Designing a nanobody against YoeB

The binder covered a patch of strands, loops and the start of a helix on the putative mRNA interferase YoeB from Ferruginivarius sediminum. All structures and changes in binding described here came from computation, not experiment.

Target: MRRVEFSSVARRQLARVAKKRPELLSAVFESVADLRLDPFGGLNKPEPLRGSYQGYWSIRLNKKDRLVYTVADDSILVYSVEGHYNDH

Starting nanobody: QVQLQESGGGLVQAGGSLRLSCAASGNISEDNPMGWYRQAPGKEREFVASIIGEHTTYYADSVKGRFTISRDNAKNTVYLQMNSLKPEDTAVYYCAVNLGPNPRNPEDFLYWGQGTQVTVSS

Modelled complex:
């Protein structure tokens, strides 16, 4: 089972989310638990990202927010937990 | 801008070890991938290893189990510990950084060092 790491971006977002958006924090925790079991499939329906984020994946947390992550050999790096990926 | 300086290359017998260092100057985040590529004479530059933060690592299949990448974010320095060296590892080793998120694609790594020679004799 892979370790889960958080980027510096994600860590700053989680600090804010913990104070101001507790429902999103719950969604992040549930999604991370599911990713450790199956980072490429399952009920999360992850979508691969394109452009400068090629190699990263996205799962939906709610209407506005996505969890963006990439999978390494021994770990999953959560890059961001708040906001929406925009490949422009 | 970002400047990269490699050190630690040299001549070593097969089976030996070397540790490469790459000190970066400039505005680099721990979320920016840093890594190592190598180029042997007459060959294309190839991926060796990269790291995001201090714990998210990627390796080429040819070096897994023998090489270890590490990073000290406080010093903006990345290291490559090369063990069980083979003559096939002989190359110029380049340090690189990507100011975007991709850990592997060399076209996304915009800043490169001048390289350090590693020569492994049989």
């Amino acid at each position: 089972m892979r370790r889960v790491e958080f980027s510096s971006v994600a860590r700053r977002q989680l600090a804010r989310v913990a104070k101001k958006r507790p429902e999103l924090l719950s969604a992040v925790f549930e999604s991370v638990a599911d990713l450790r079991l199956d980072p490429f499939g399952g009920l999360n329906k992850p979508e691969p990202l394109r452009g400068s984020y090629q190699g990263y994946w996205s799962i939906r947390l709610n209407k506005k927010d996505r969890l963006v992550y990439t999978v390494a050999d021994d770990s999953i790096l959560v890059y961001s937990v708040e906001g929406h990926y925009n490949d422009h | 801008q970002v400047q990269l300086q490699e050190s630690g290359g040299g001549l070593v017998q097969a089976g030996g070890s070397l540790r490469l260092s790459c000190a970066a100057s400039g505005n680099i985040s721990e979320d920016n991938p840093m890594g190592w590529y190598r180029q042997a004479p007459g060959k294309e530059r190839e991926f060796v290893a990269s790291i995001i933060g201090e714990h998210t690592t990627y390796y080429a299949d040819s070096v897994k189990g023998r090489f270890t990448i590490s990073r000290d974010n406080a010093k903006n320095t990345v290291y490559l510990q090369m063990n069980s060296l083979k003559p096939e590892d002989t190359a110029v080793y380049y340090c690189a950084v990507n100011l975007g998120p991709n850990p592997r694609n060399p076209e996304d790594f915009l800043y490169w060092g001048q390289g350090t020679q590693v020569t492994v004799s049989s």

Numbering runs sequentially along each chain, without an antibody scheme. Mutations are always the binder's, and the starting nanobody served as the initial running best.

The first candidate carried S29Q/D31T/T56A/T57G. In CDR1, S29 grazed target S8, while D31 lay against target S7 and S8 and hydrogen-bonded to S8 and the V9 backbone. In CDR2, T56 rested on target L77, and T57 brushed A72 and D73. The set was predicted to be harmful, and no reliable pose emerged. Aspartate suits the exposed backbone amides at a helix start, so its loss may have mattered.

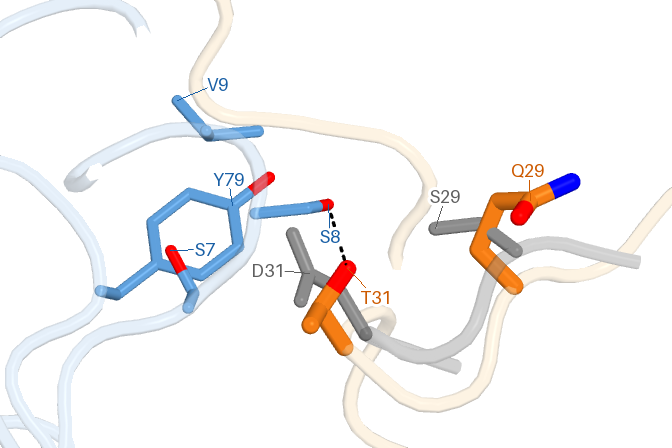
D31T and S29Q near target S7, S8 and V9, with old side chains gray, new ones orange and target residues blue. Dashes in these pictures mark polar contacts in a single prediction; the discussion ignores those that don't recur across predictions.

D31S/I52F/T56A/P101I again altered D31 and T56, along with I52, which touched target L77. P101, in CDR3, nestled against target S52, Y53 and Y56, its backbone hydrogen-bonding to Y56. This was predicted to be very harmful. Placement was uncertain, perhaps because all three binding loops had been disturbed.

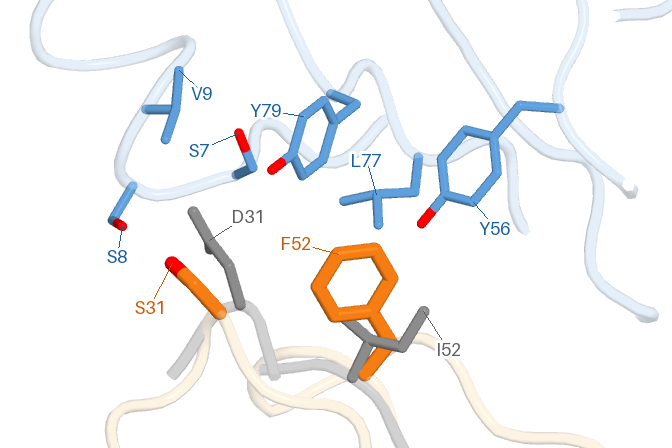
D31S and I52F overlaid on the earlier pose, near target S8, L77 and Y79.

E30D/D31L/H55Y/P101L changed D31 and P101 with two other contact residues. E30 touched target S8 and formed a salt bridge with R11, while H55 lay against target E5 and made a backbone hydrogen bond to R3. The prediction was strongly harmful, with no dependable pose. Leucine cannot supply D31's side-chain hydrogen bonds, and a shorter acid at 30 might fall short of the arginine.

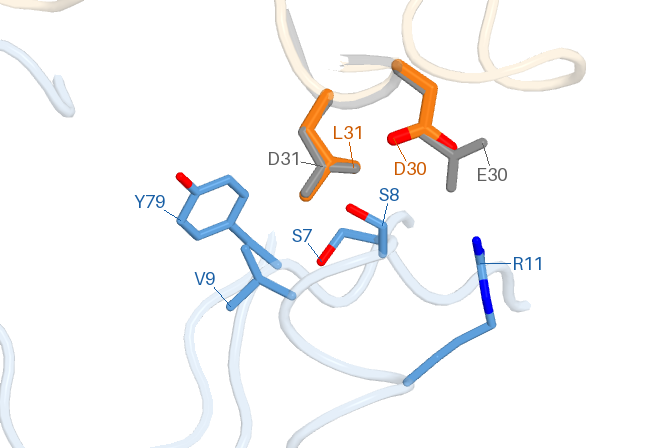
D31L and E30D overlaid on the earlier pose, near target S8, V9 and R11.

Next came D31Y/Y58L/Y59D/P101K, pairing the helix and CDR3 contacts with two CDR2 tyrosines. Y58 hydrogen-bonded to target T70 and covered V71 and A72, while Y59 skimmed D73. These mutations were predicted to be very harmful and left the pose unresolved. Tyrosine may have been too bulky for the helix start.

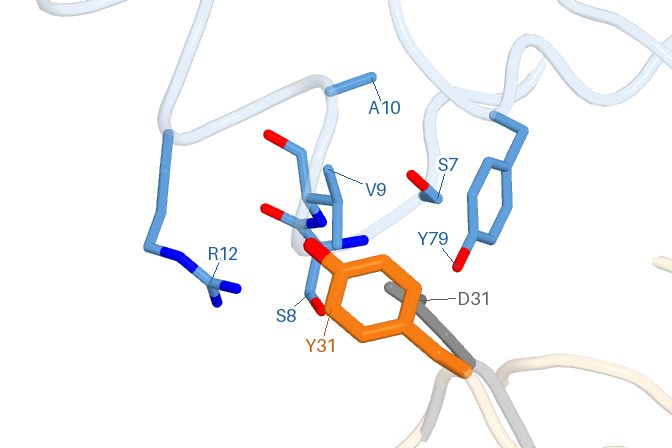
D31Y overlaid on the earlier pose, near target S7, S8 and V9.

H55S/D108F replaced the histidine beside target R3 and E5, and a CDR3 aspartate with no stable contact. The pair was predicted to be harmful. Without a trustworthy pose, the contacts offered no explanation.

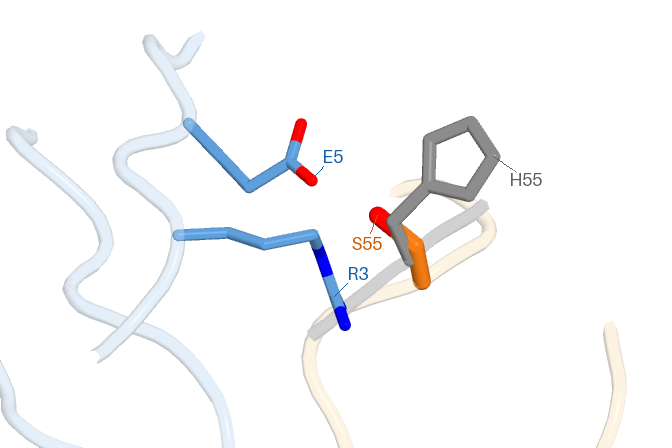
H55S beside target R3 and E5.

E30F/D31L/Y58W/P101I put hydrophobic side chains in place of both helix-facing acids, the tyrosine at target T70 and the proline at target Y56. It was predicted to be severely harmful, and the binder found no convincing position. Stripping the salt bridge and hydrogen bonds from the helix was one plausible cause.

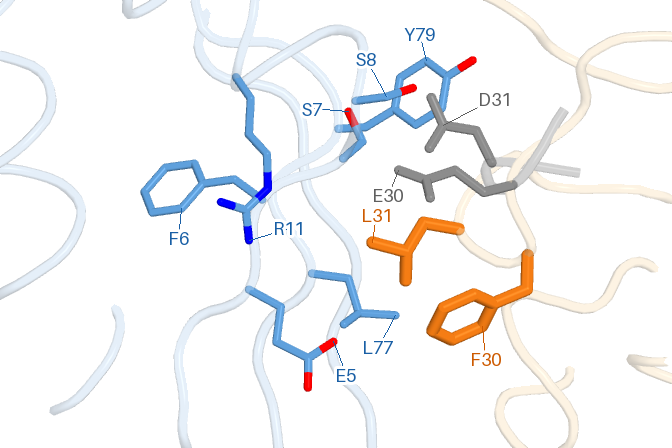
D31L and E30F near target S7, S8 and R11.

T57I/Y58S/P101N changed the residues facing target T70 to D73, plus the proline against target Y53 and Y56. Predicted to be very harmful, it yielded no credible complex. Since CDR1 was intact, the lost rings at 58 and 101 seemed likely contributors.

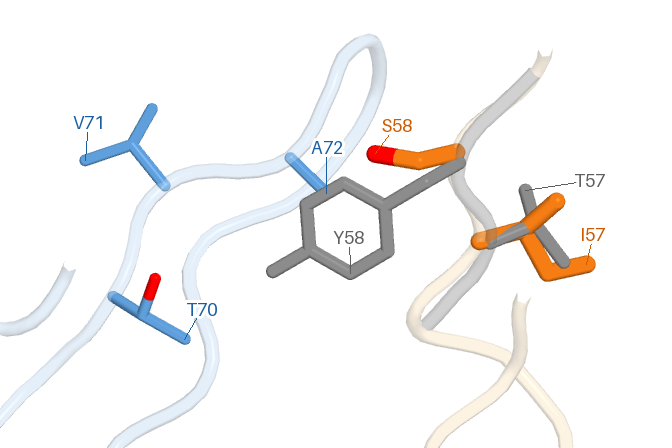
Y58S and T57I overlaid on the earlier pose, near target T70, V71 and A72.

E30Q/D31E/Y58R/Y59A neutralized the partner of target R11, lengthened the acid at target S8 and replaced the tyrosines near target A72 and D73. This too was predicted to be very harmful, with the pose in doubt. Glutamate kept the charge at 31 but may have reached too far.

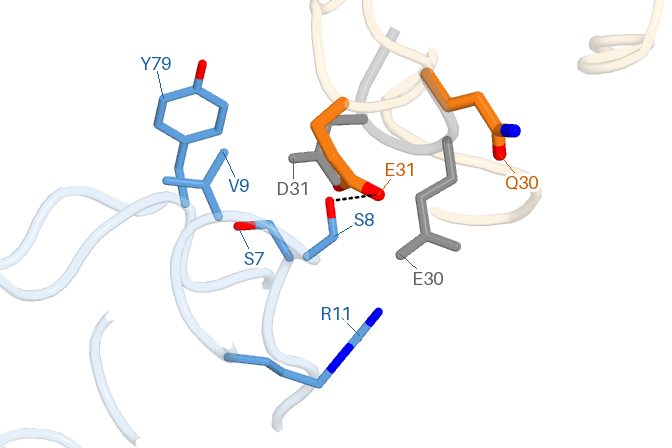
D31E and E30Q near target S8, V9 and R11.

In T56E/Y58H/P101K, the original residues touched target L77, T70 to A72, and the S52 loop, respectively. The result was predicted to be highly harmful. No firm pose formed, possibly because charged groups were poor partners for the target's leucine and aromatic rings.

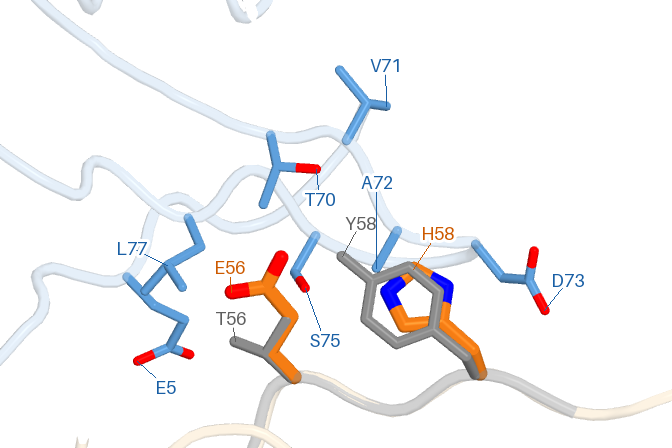
Y58H and T56E overlaid on the earlier pose, near target E5, T70, A72 and L77.

D31G/T56S/Y58N/P101G shrank the side chains meeting target S8, L77, A72 and Y56. It was predicted to be very harmful and could not be placed reliably. The glycines probably both removed contact surface and loosened their loops.

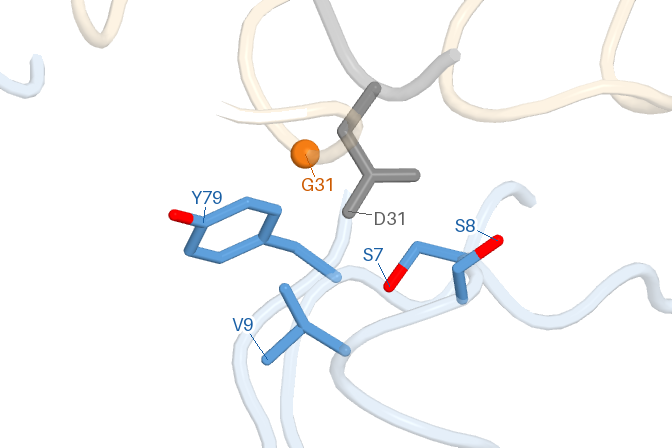
D31G near target S7, S8 and V9.

I52L/Y58R/P101K swapped the isoleucine on target L77 for its isomer and made the residues on target A72 and Y56 basic. The prediction was again strongly harmful, with no settled pose. Flexible, charged chains were probably poor substitutes for the rings.

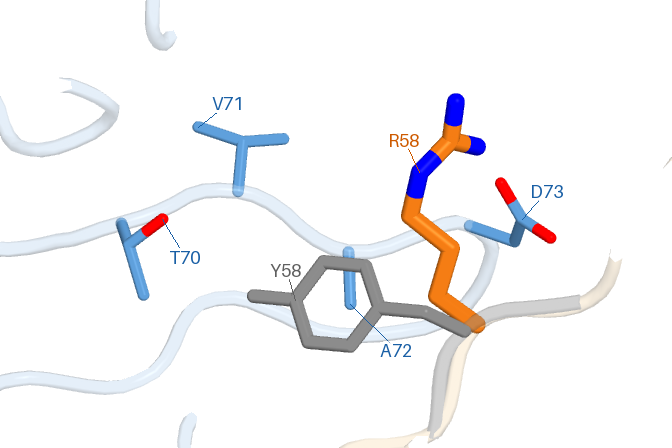
Y58R overlaid on the earlier pose, near target T70 to D73.

D31N/T56F/P101K removed the charge at the target helix, enlarged the residue on target L77 and replaced the proline at target Y56. It was predicted to be very harmful and gave no clear pose. With P101K present, asparagine could not be judged separately.

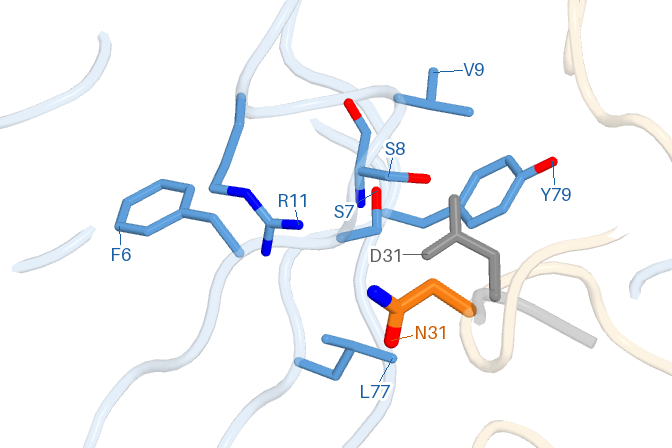
D31N near target S7, S8 and V9.

E54N/H55S/Y58F/Y59W stayed within CDR2. E54 had no lasting contact, H55 met target R3 and E5, Y58 bonded to target T70, and Y59 grazed target D73. The combination was predicted to be helpful and became the running best. S55 kept the backbone bond to target R3 and added a hydrogen bond to E5. F58 lay on target T70 and A72, W59 touched target D73, and N54 made no stable contact. The ring at 58 apparently mattered more than its hydroxyl, and removing E54 may have eased repulsion from target E5. H55S had also appeared in a harmful pair, so it could not be credited alone.

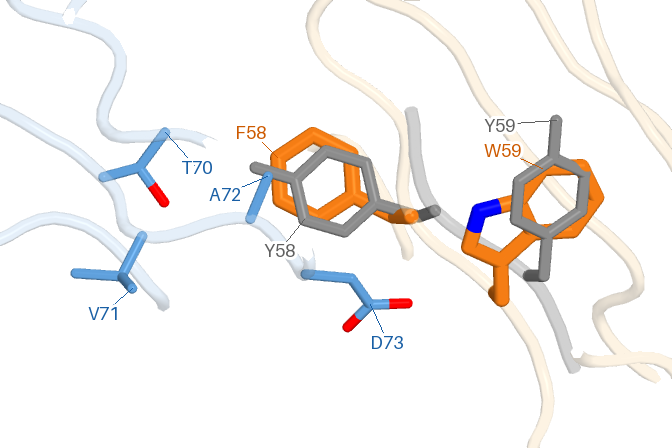
Y58F and Y59W beside target T70 to D73.

On that design, N98S/P103V/D108F altered CDR3. N98 had no persistent contact, P103 brushed target Y56, and D108 now grazed target S52. This candidate was predicted to be very helpful and was carried forward. F108 settled against target G51 and S52, while S98 and V103 contributed little direct contact. Elsewhere, I52 reached target Y79, the N54 backbone bonded to target E5 and S55 gained a bond to target R3, though W59 left target D73. An aromatic face could plausibly cover the glycine-containing loop better than a carboxylate. Yet H55S/D108F had been harmful in the starting design, so any benefit seemed to depend on the accompanying mutations.

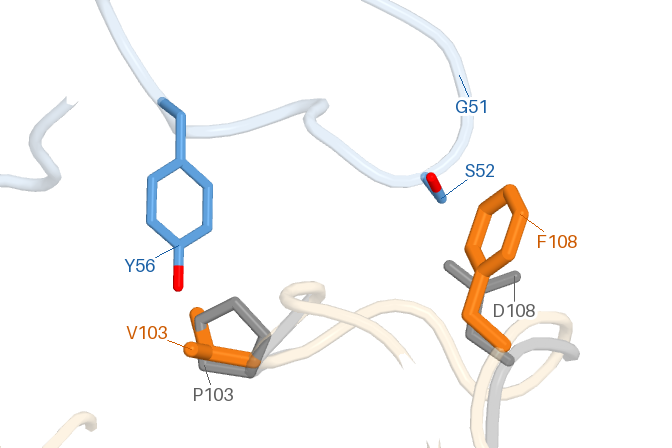
D108F and P103V near target G51, S52 and Y56.

D31S/T56Q/T57D/F108N followed. D31 still held the target helix, and T56 now hydrogen-bonded to target E5 and S75 while touching L77. T57 skimmed target A72, and F108 covered target G51 and S52. The set was predicted to be very harmful, and the binder adopted a different pose. The S31 backbone bonded to target Y56, Q56 bonded to target T70 and the V71 backbone, D57 had no stable partner, and N108 only brushed target Y53. Losing several anchors together probably allowed the shift.

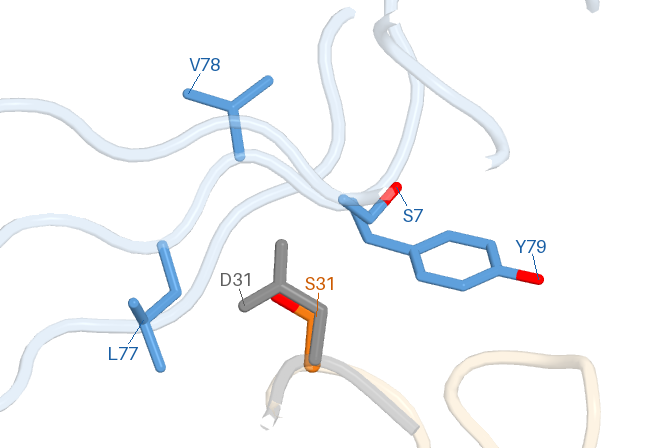
D31S with the old binder overlaid on the new pose, near target S7, L77 and Y79.

D31M/I52E/S55Y/F58N replaced the helix contact, the isoleucine on target L77 and Y79, the serine bonded to target R3 and E5, and the ring on target V71 and A72. It was predicted to be severely harmful, with no reliable placement. A charge against the hydrophobic strand surface may have compounded the lost hydrogen bonds.

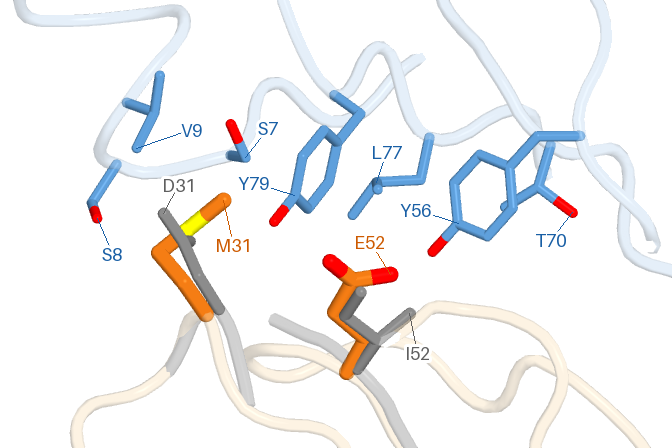
D31M and I52E overlaid on the earlier pose, near target S8, L77 and Y79.

W59Y/L110Q restored the original CDR2 tyrosine and made a CDR3 leucine polar, at positions with no steady hold on the target. The pair was predicted to be helpful and became the running best. Neither new residue formed a stable contact, so the interface did not explain the gain.

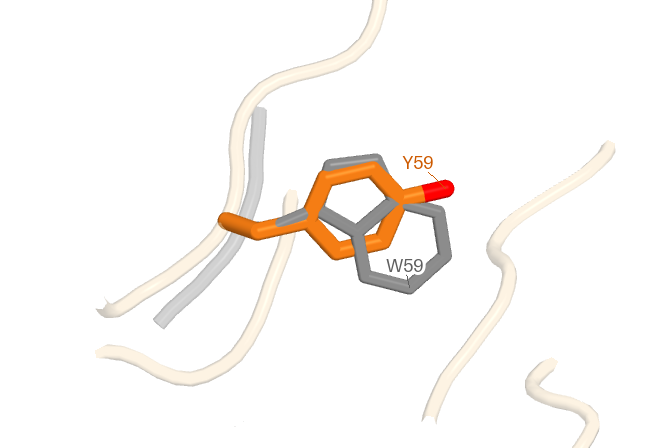
W59Y, with no target residue close enough to be drawn.

That candidate was the best overall, carrying E54N/H55S/Y58F/N98S/P103V/D108F/L110Q. Its interface was modelled with confidence, and it was predicted to bind far better than the start.

Final nanobody: QVQLQESGGGLVQAGGSLRLSCAASGNISEDNPMGWYRQAPGKEREFVASIIGNSTTFYADSVKGRFTISRDNAKNTVYLQMNSLKPEDTAVYYCAVSLGPNVRNPEFFQYWGQGTQVTVSS

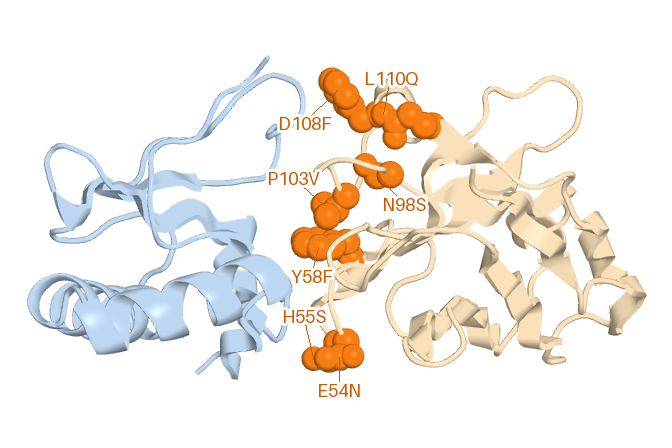
The final complex, with the target pale blue, the binder pale orange and side chains that differ from the start as orange spheres.

The predictions favored a short acid at binder position 31 for the target's S8 and V9 helix start, with E30 pairing with target R11 despite lying near target E5. Along the strands, they favored small hydroxyl residues at 55 and 56 for target R3 and E5, hydrophobic I52 on target L77 and Y79, and F58 over target T70 to A72. Framework K64 paired with target D73. In CDR3, they favored P101 against target S52, Y53, Y56 and Y79, N102 bonding to the target's S52 and Q54 backbone, and an aromatic at 108 over target G51 and S52.

The changes to avoid were replacing D31 or P101, and putting small or charged residues at 58. Every candidate that did so was predicted to be harmful, although mutations always came in groups, so no single position was tested alone.